# Fitting a nanobody to the helices of Shewanella FliT

A helical surface that mixes hydrocarbon with charge poses a double problem: a binder must cover the nonpolar side chains while leaving the charged ones access to water or a suitable partner. The site considered here, on the flagellar protein FliT from Shewanella, is such a surface. All structures and shifts in binding described below come from computation, not from experiment.

Target sequence: MQHAEDARQLRQQISTLLKEMELAVANGQWQRIRALDKRMVQLLNVCNTPELQGLQQQLQPIIARQYRQLLGKIDTAKSELESKMRQHVSDKEGLEAYQASVDGRLW

Starting nanobody: QVQLVESGGGLVQAGGSLRLSCAASGSDLSDYIAGWYRQAPGKQRELVAAIADAGFAVYADSVKGRFTISRDNAKNTVYLQMNSLKPGDTAVYYCNLRDIDVNSGRQYWGQGTQVTVSS

Backbone model:
Amino acid sequence: MQHAEDARQLRQQISTLLKEMELAVANGQWQRIRALDKRMVQLLNVCNTPELQGLQQQLQPIIARQYRQLLGKIDTAKSELESKMRQHVSDKEGLEAYQASVDGRLW
Amino acid sequence: QVQLVESGGGLVQAGGSLRLSCAASGSDLSDYIAGWYRQAPGKQRELVAAIADAGFAVYADSVKGRFTISRDNAKNTVYLQMNSLKPGDTAVYYCNLRDIDVNSGRQYWGQGTQVTVSS
């Protein structure tokens, strides 16, 4: 009876945490995602007992799918930021090349 | 100062296996997403696999089912088990640690380890 109530409460906490992580990603709240990830580690440690193995096995594929989506979105967001920074440098280099070529028009 | 040292690369025949290791010093792995990237000659560096502190991972489509990333925070080490290797896996493999916060500039790269897969 005690373990069934504990499992229900932990399932609800993990489900809420996953929803909060999804929302934080959608809103670009990356500092919040760091805190939520650490919270997930804490909850998974609580679930890592023989009495809660059934809960852990049931939740593992659900959490794994959400984390795959999270990690993919983080990688995409970082790549987009890095691409914008590279484009900015390329635009500056192109402007500098254009200014140099104005004195020696090729056509 | 955070340092990452990769090891375990080398020459292997197609169908073979290698296990890469990345030992971190100067910071705990638990503060970062750990990953492996690779770069073949003339190509852009690409993500191979990444793993969160919570232990869940993502993989490039080209390596799914063949490669497994893992982390051992107690040893401050990240691993890449590479099975069923193909010549197309030939590249320099880099270990990476990066902050989950996209806007943070905190990330670190290893010097790389060469993996060469012969036909």

Numbering runs sequentially along each chain and follows no antibody scheme. Each trial changes the best nanobody so far, the incumbent, and is compared with it. Changes carry forward only when the variant ranks higher.

## Trial 1: F56I/N103S

Binder Phe56, in CDR2, lies against target Leu44, Gln60, Ile63, Ala64 and Tyr67, while Asn103 in CDR3 grazes target Trp30. The variant ranks lower. Ile56 loses Gln60, and Ser103 stays marginal. The missing ring may be responsible, although this pair cannot establish that.

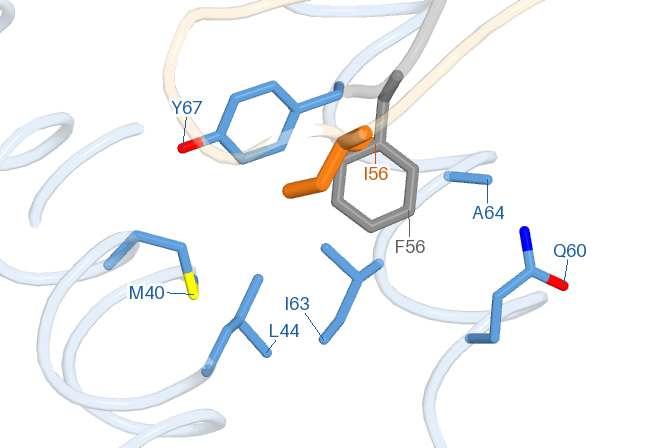
F56I beside target Leu44, Gln60 and Tyr67, with the old side chain gray, the new one orange and target residues blue. Dashes in these pictures mark polar contacts in a single prediction; the text goes by what most predictions agree on, which may be fewer bonds.

## Trial 2: D53N/Q107E

Binder Asp53 in CDR2 rests against target Val41, and Gln107 in CDR3 just reaches target Glu82. The pair comes out ahead in the prediction and becomes the incumbent. Asn53 now only brushes Val41, while binder Glu107 and Arg106 sit near like charges, target Glu82 and Arg34 respectively. These contacts do not explain the gain. Removing a charge beside nonpolar Val41 may help, but neither change is tested alone.

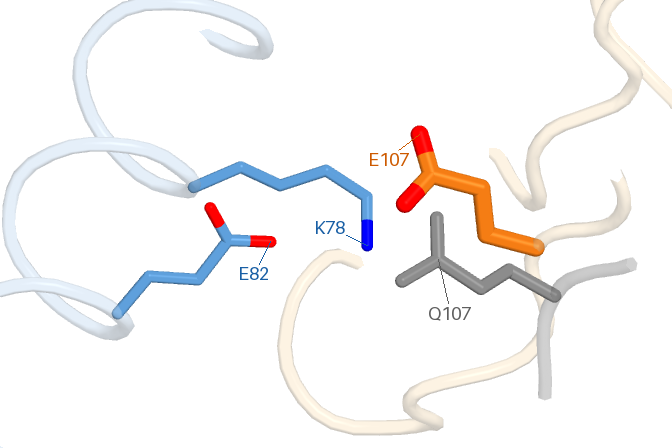
Q107E with target Lys78 and Glu82.

## Trial 3: V58L

Binder Val58, in CDR2, touches target Arg68 and Leu71. Leucine is predicted to be advantageous and is kept. It retains only Leu71, but the binder's framework now engages target Asp75, through a hydrogen bond from Tyr37 and packing from Leu47. The longer side chain may seat the nanobody in a way that favors these contacts.

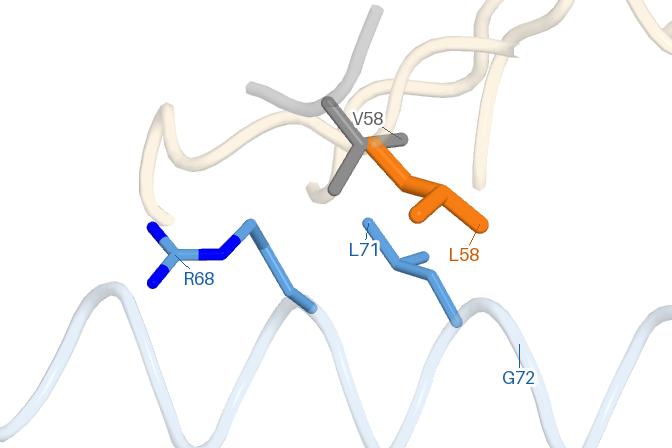
V58L among target Arg68, Leu71 and Gly72.

## Trial 4: V102P

In CDR3, binder Val102 nestles among target Trp30, Ile74, Ala77 and Lys78. Proline comes out behind in the prediction. It loses Ile74, and binder Asp101 loses its salt bridge to target Arg34. Proline restricts the backbone and lacks an amide hydrogen, so it may distort the loop.

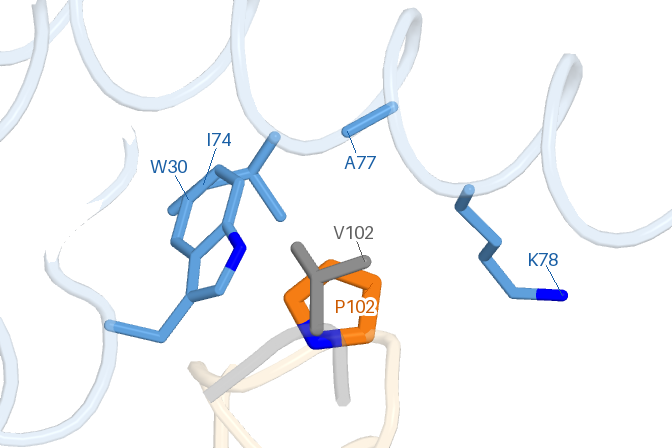
V102P with target Trp30, Ile74, Ala77 and Lys78.

## Trial 5: I33V/A54V

Binder Ile33, in CDR1, contacts target Leu71 and Ile74, and Ala54 in CDR2 meets target Tyr67. Together the changes rank far lower. Val33 no longer reaches Ile74, whereas Val54 adds target Met40, Val41 and Leu44 as binder Phe56 loses Leu44. A gap at position 33 or crowding at 54 could each account for the result.

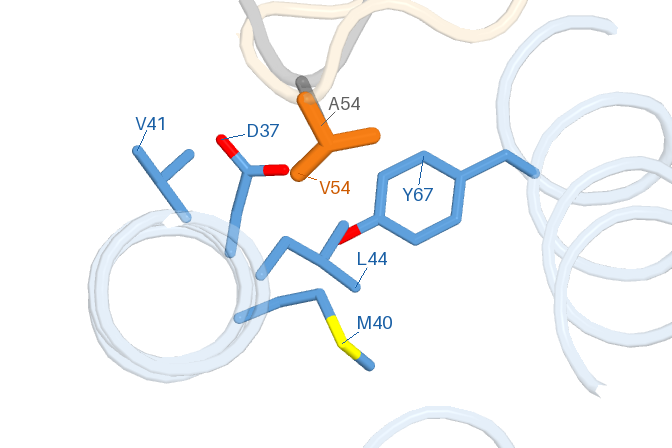
A54V near target Met40, Val41, Leu44 and Tyr67.

## Trial 6: N53K/V102Y

Binder Asn53 skims target Val41, and binder Val102 occupies the patch around target Trp30 and Ile74. This combination is predicted to be severely damaging. No reliable placement emerges, so new contacts cannot be assigned. Tyrosine may be too bulky for that patch, or lysine unwelcome near Val41.

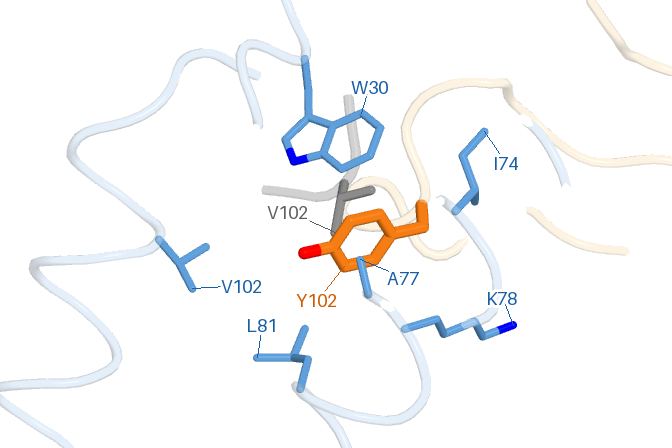
V102Y with target Trp30, Ile74, Lys78 and Leu81.

## Trial 7: I100R

Binder Ile100, in CDR3, sits against target Ile33, Arg34, Asp37 and Ile74. Arginine comes out far behind in the prediction. It forms a salt bridge with Asp37, but also approaches positive Arg34 and gives up Ile74. The ion pair probably cannot repay the repulsion and the cost of drawing a charge out of water.

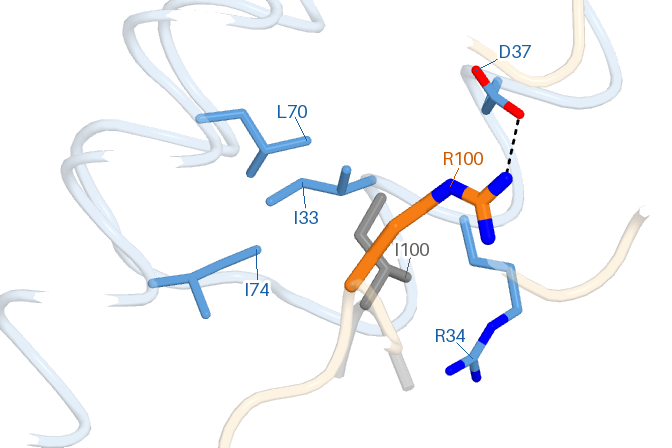
I100R among target Ile33, Arg34, Asp37 and Ile74.

## Trial 8: F56I

The ring of binder Phe56 spans target Leu44, Gln60, Ile63, Ala64 and Tyr67. Made alone on the present incumbent, its replacement ranks far lower. Gln60 is again lost, as are the framework contacts with target Asp75. Isoleucine is also hydrophobic, so the ring's reach and flat shape appear to matter.

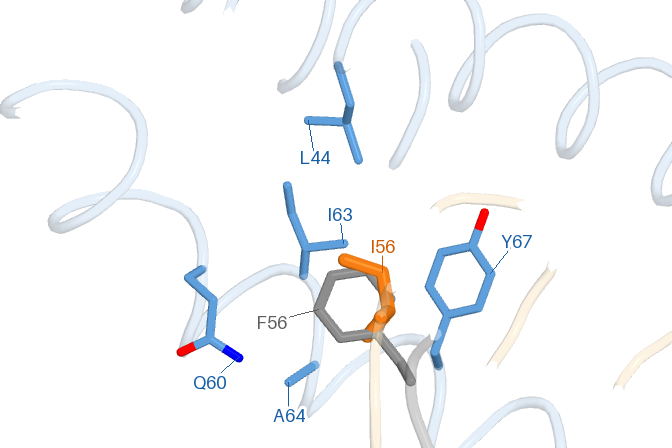
F56I with target Leu44, Gln60, Ile63, Ala64 and Tyr67.

## Trial 9: N53Y

Binder Asn53 makes only glancing contact with target Val41. Tyrosine is predicted to be strongly damaging. It lies against target Lys38 and Val41, but the nanobody shifts, losing its framework contacts with Asp75 and the bridge from its Asp101 to target Arg34. Accommodating the ring seems to disturb the wider interface.

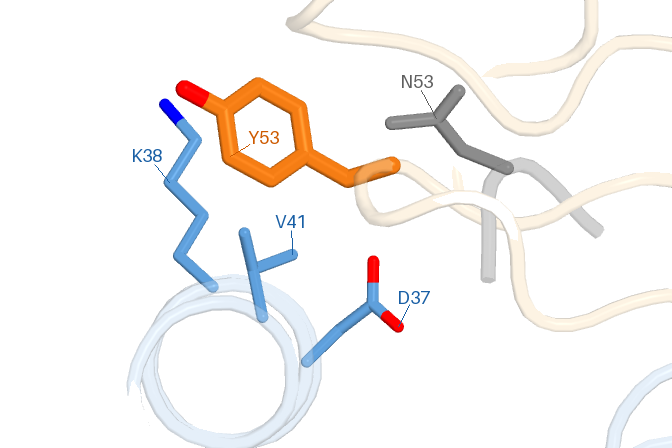
N53Y beside target Asp37, Lys38 and Val41.

## Trial 10: G105A

Binder Gly105, in CDR3, lightly touches target Lys78. Alanine ranks higher and joins the incumbent. It has no persistent target contact itself, yet binder Ser104 gains a backbone hydrogen bond to Lys78, and binder Asn53 settles against target Val41. Because alanine allows fewer backbone conformations than glycine, it may steady a useful loop shape.

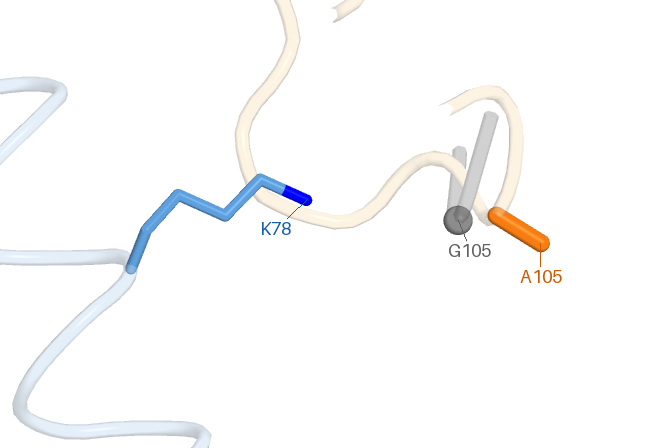
G105A near target Lys78.

## Trial 11: I51F/I100L

Binder Ile51, in CDR2, grazes target Leu71, while binder Ile100 contacts target Ile33, Arg34, Asp37 and Ile74. The prediction puts the pair far behind. Phe51 makes no lasting target contact, Leu100 loses Arg34, and binder Leu58 moves from Leu71 to target Ala64. The larger residue at 51 may reshape CDR2, though leucine could also fit poorly at 100.

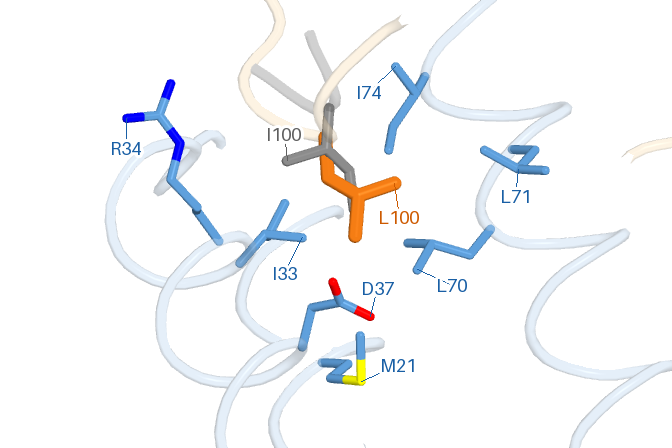
I100L with target Ile33, Arg34, Asp37 and Ile74.

## Trial 12: I51S/V102D

Binder Ile51 scarcely meets target Leu71, whereas binder Val102 touches target Trp30, Ile74 and Ala77 and has a backbone hydrogen bond to target Lys78. The variant ranks far lower, with no dependable binding arrangement. Aspartate would bring charge to a nonpolar patch, and serine might weaken the nanobody's own packing.

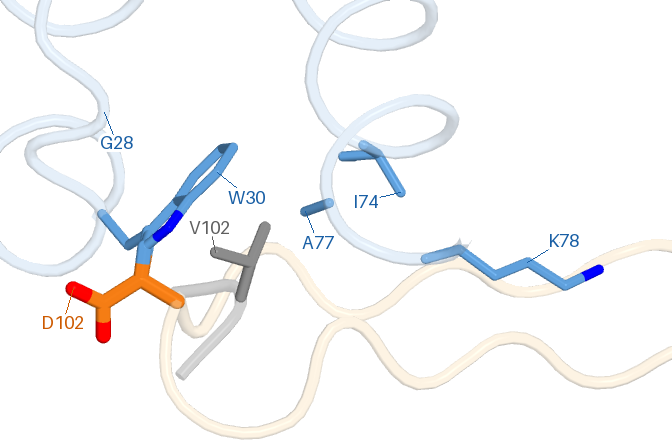
V102D with target Trp30, Ile74, Ala77 and Lys78.

## Trial 13: I100V

Binder Ile100 reaches target Ile33, Arg34, Asp37 and Ile74. Shortening it to valine is predicted to be tolerated, with no clear gain, so the incumbent stays. Val100 keeps only Ile33 and Arg34. A smaller branched hydrocarbon apparently suffices, suggesting that arginine's problem is charge or bulk more than the loss of Ile74.

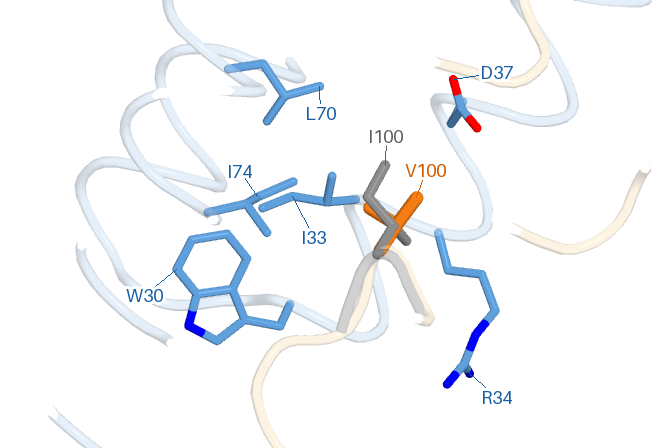
I100V among target Ile33, Arg34, Asp37 and Ile74.

## Trial 14: V102L

Binder Val102 fits against target Trp30, Ile74 and Ala77, with a backbone hydrogen bond to target Lys78. Leucine ranks lower. It loses Ala77 and that bond, while binder Ser104 loses its bond to Lys78 and binder Arg98 its salt bridge to target Asp75. The extra length probably pushes the loop out of register.

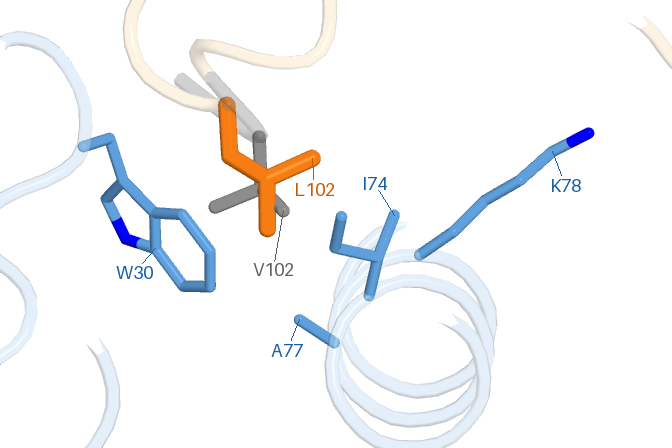
V102L beside target Trp30, Ile74, Ala77 and Lys78.

## Trial 15: A54S

Binder Ala54 leans on target Tyr67. Serine comes out about level in the prediction and is not adopted. The Tyr67 contact persists, suggesting room for a small hydroxyl group but no particular reward for it.

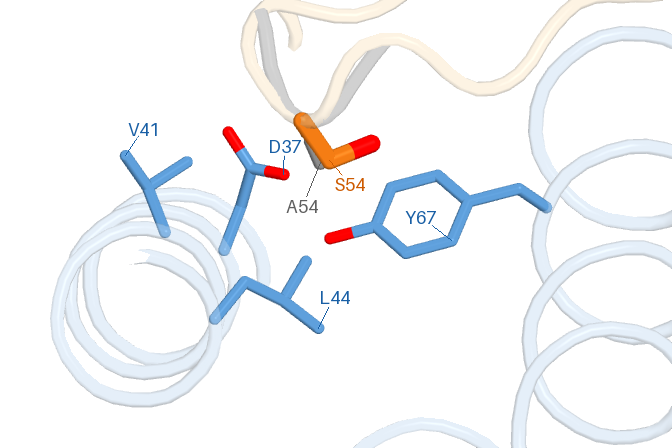
A54S near target Val41, Leu44 and Tyr67.

## Trial 16: I51L/D99S

Binder Ile51 brushes target Leu71, and Asp99 in CDR3 forms a salt bridge with target Arg34. The changes are predicted to be highly damaging, and the complex cannot be modelled with confidence. Removing the ion pair is a plausible cause, but so is altered packing around position 51.

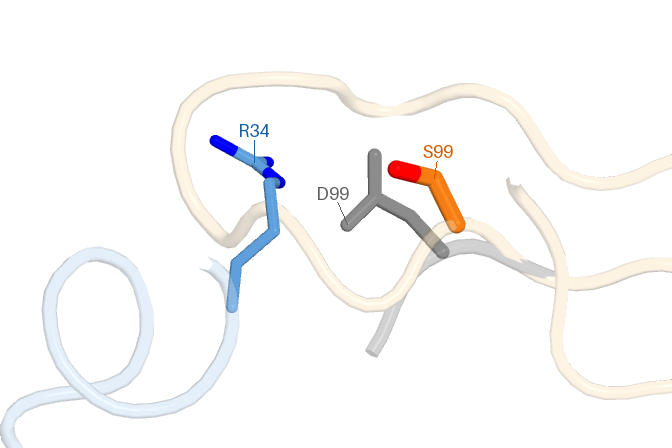
D99S beside target Arg34, with the variant laid onto the earlier design's pose.

## Trial 17: R98Q/V102L

Binder Arg98, in CDR3, pairs with target Asp75 and lies along target Lys78, while binder Val102 meets target Trp30, Ile74, Ala77 and Lys78. This variant comes out behind in the prediction. Gln98 keeps Lys78 but cannot form the salt bridge, and Leu102 again loses Ala77 and its backbone hydrogen bond. Since V102L alone also ranks lower, the cost of R98Q remains unclear.

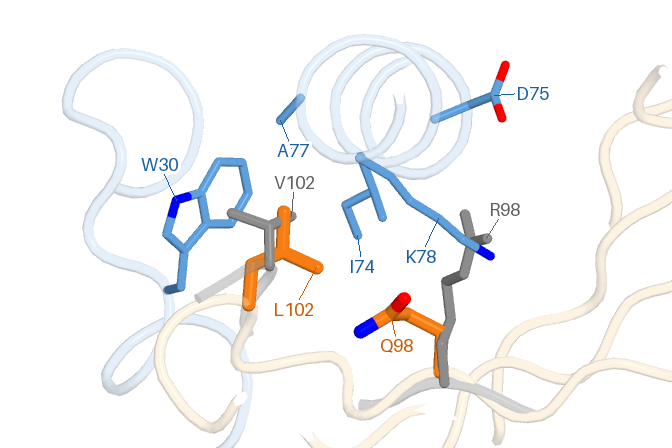
R98Q/V102L with target Trp30, Ile74, Asp75 and Lys78.

## Trial 18: A57G/D101E

Binder Ala57, in CDR2, skims target Arg68 and Leu71; binder Asp101 touches target Trp30 and pairs with target Arg34. The result ranks lower. Glu101 preserves the bridge and adds contacts, including a backbone hydrogen bond to target Lys78, while binder Val102 loses its own. The contacts offer no clear explanation, though glycine may loosen CDR2 or glutamate displace CDR3.

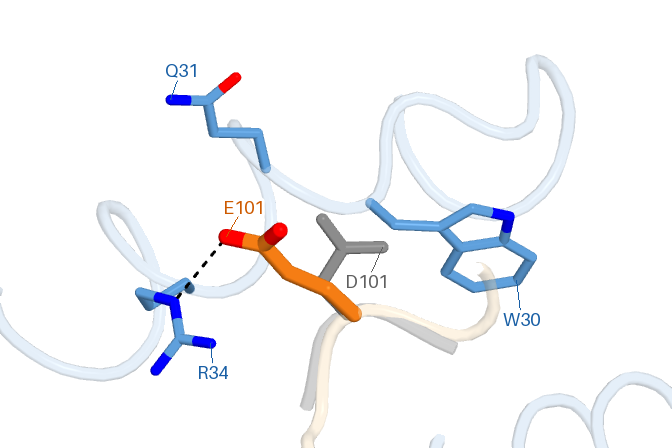
D101E near target Trp30, Gln31 and Arg34.

## Trial 19: F56T/D99Y

Binder Phe56 covers the target patch that includes Leu44 and Tyr67, and binder Asp99 pairs with target Arg34. In the prediction, the variant falls far behind. Thr56 retains only target Ile63 and Ala64, Tyr99 trades the salt bridge for a hydrogen bond and packing, and the nanobody shifts. Trial 8 makes the lost ring a likely contributor, without clearing D99Y.

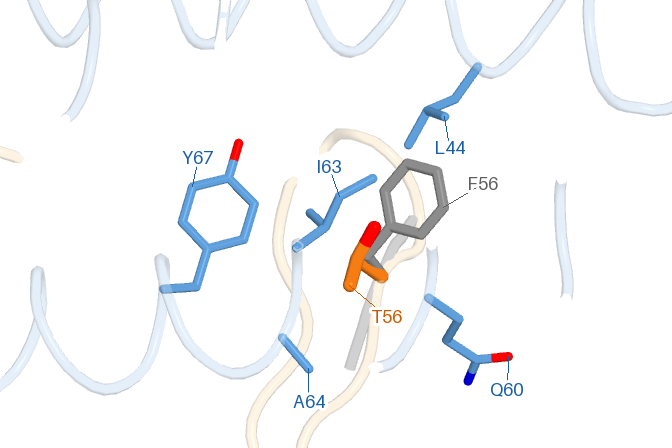
F56T among target Leu44, Ile63, Ala64 and Tyr67, with the old binder laid onto the new pose.

## The resulting design: D53N/V58L/G105A/Q107E

The best design is the incumbent from trial 10, which also carries the changes from trials 2 and 3. It ranks far higher than the starting nanobody, and its interface is predicted with confidence.

Final sequence: QVQLVESGGGLVQAGGSLRLSCAASGSDLSDYIAGWYRQAPGKQRELVAAIANAGFALYADSVKGRFTISRDNAKNTVYLQMNSLKPGDTAVYYCNLRDIDVNSAREYWGQGTQVTVSS

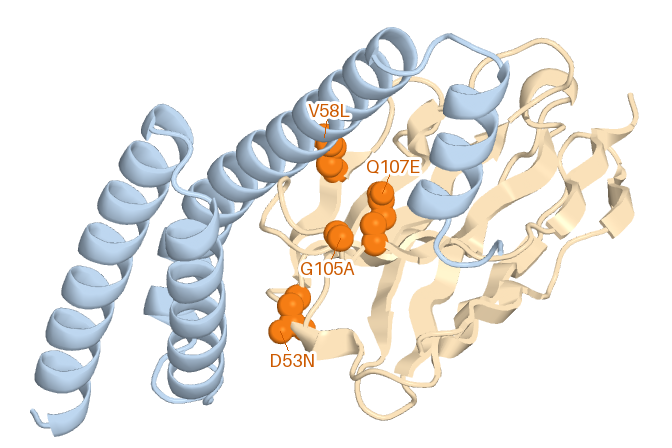
The final complex, with the target pale blue, the binder pale orange and the side chains that differ from the start as orange spheres.

## What FliT wants from a binder

The predictions favor closely fitted nonpolar contacts from both CDR2 and CDR3. In CDR2, they prefer phenylalanine at 56, against target Leu44 and Tyr67, and leucine at 58, against target Leu71. Position 54 accepts alanine or serine. In CDR3, position 100 takes isoleucine or valine, while position 102, beside target Trp30, prefers valine to leucine or proline.

Polar contacts surround this packing in the model. Binder Asp99 and Asp101 pair with target Arg34, and binder Arg98 and Tyr37 engage target Asp75, although no trial isolates their individual value. Alanine is favored over glycine at 105, probably through loop shape, and Asn53 and Glu107 are supported only as a pair.

The predictions disfavor tyrosine at 53, arginine at 100 and the tested replacements of the ring at 56. Binder Ile51 also merits caution, since every variant altering it ranks far lower, though always with a second change. On this surface, a new local contact tends not to pay when it comes at the expense of the fit elsewhere.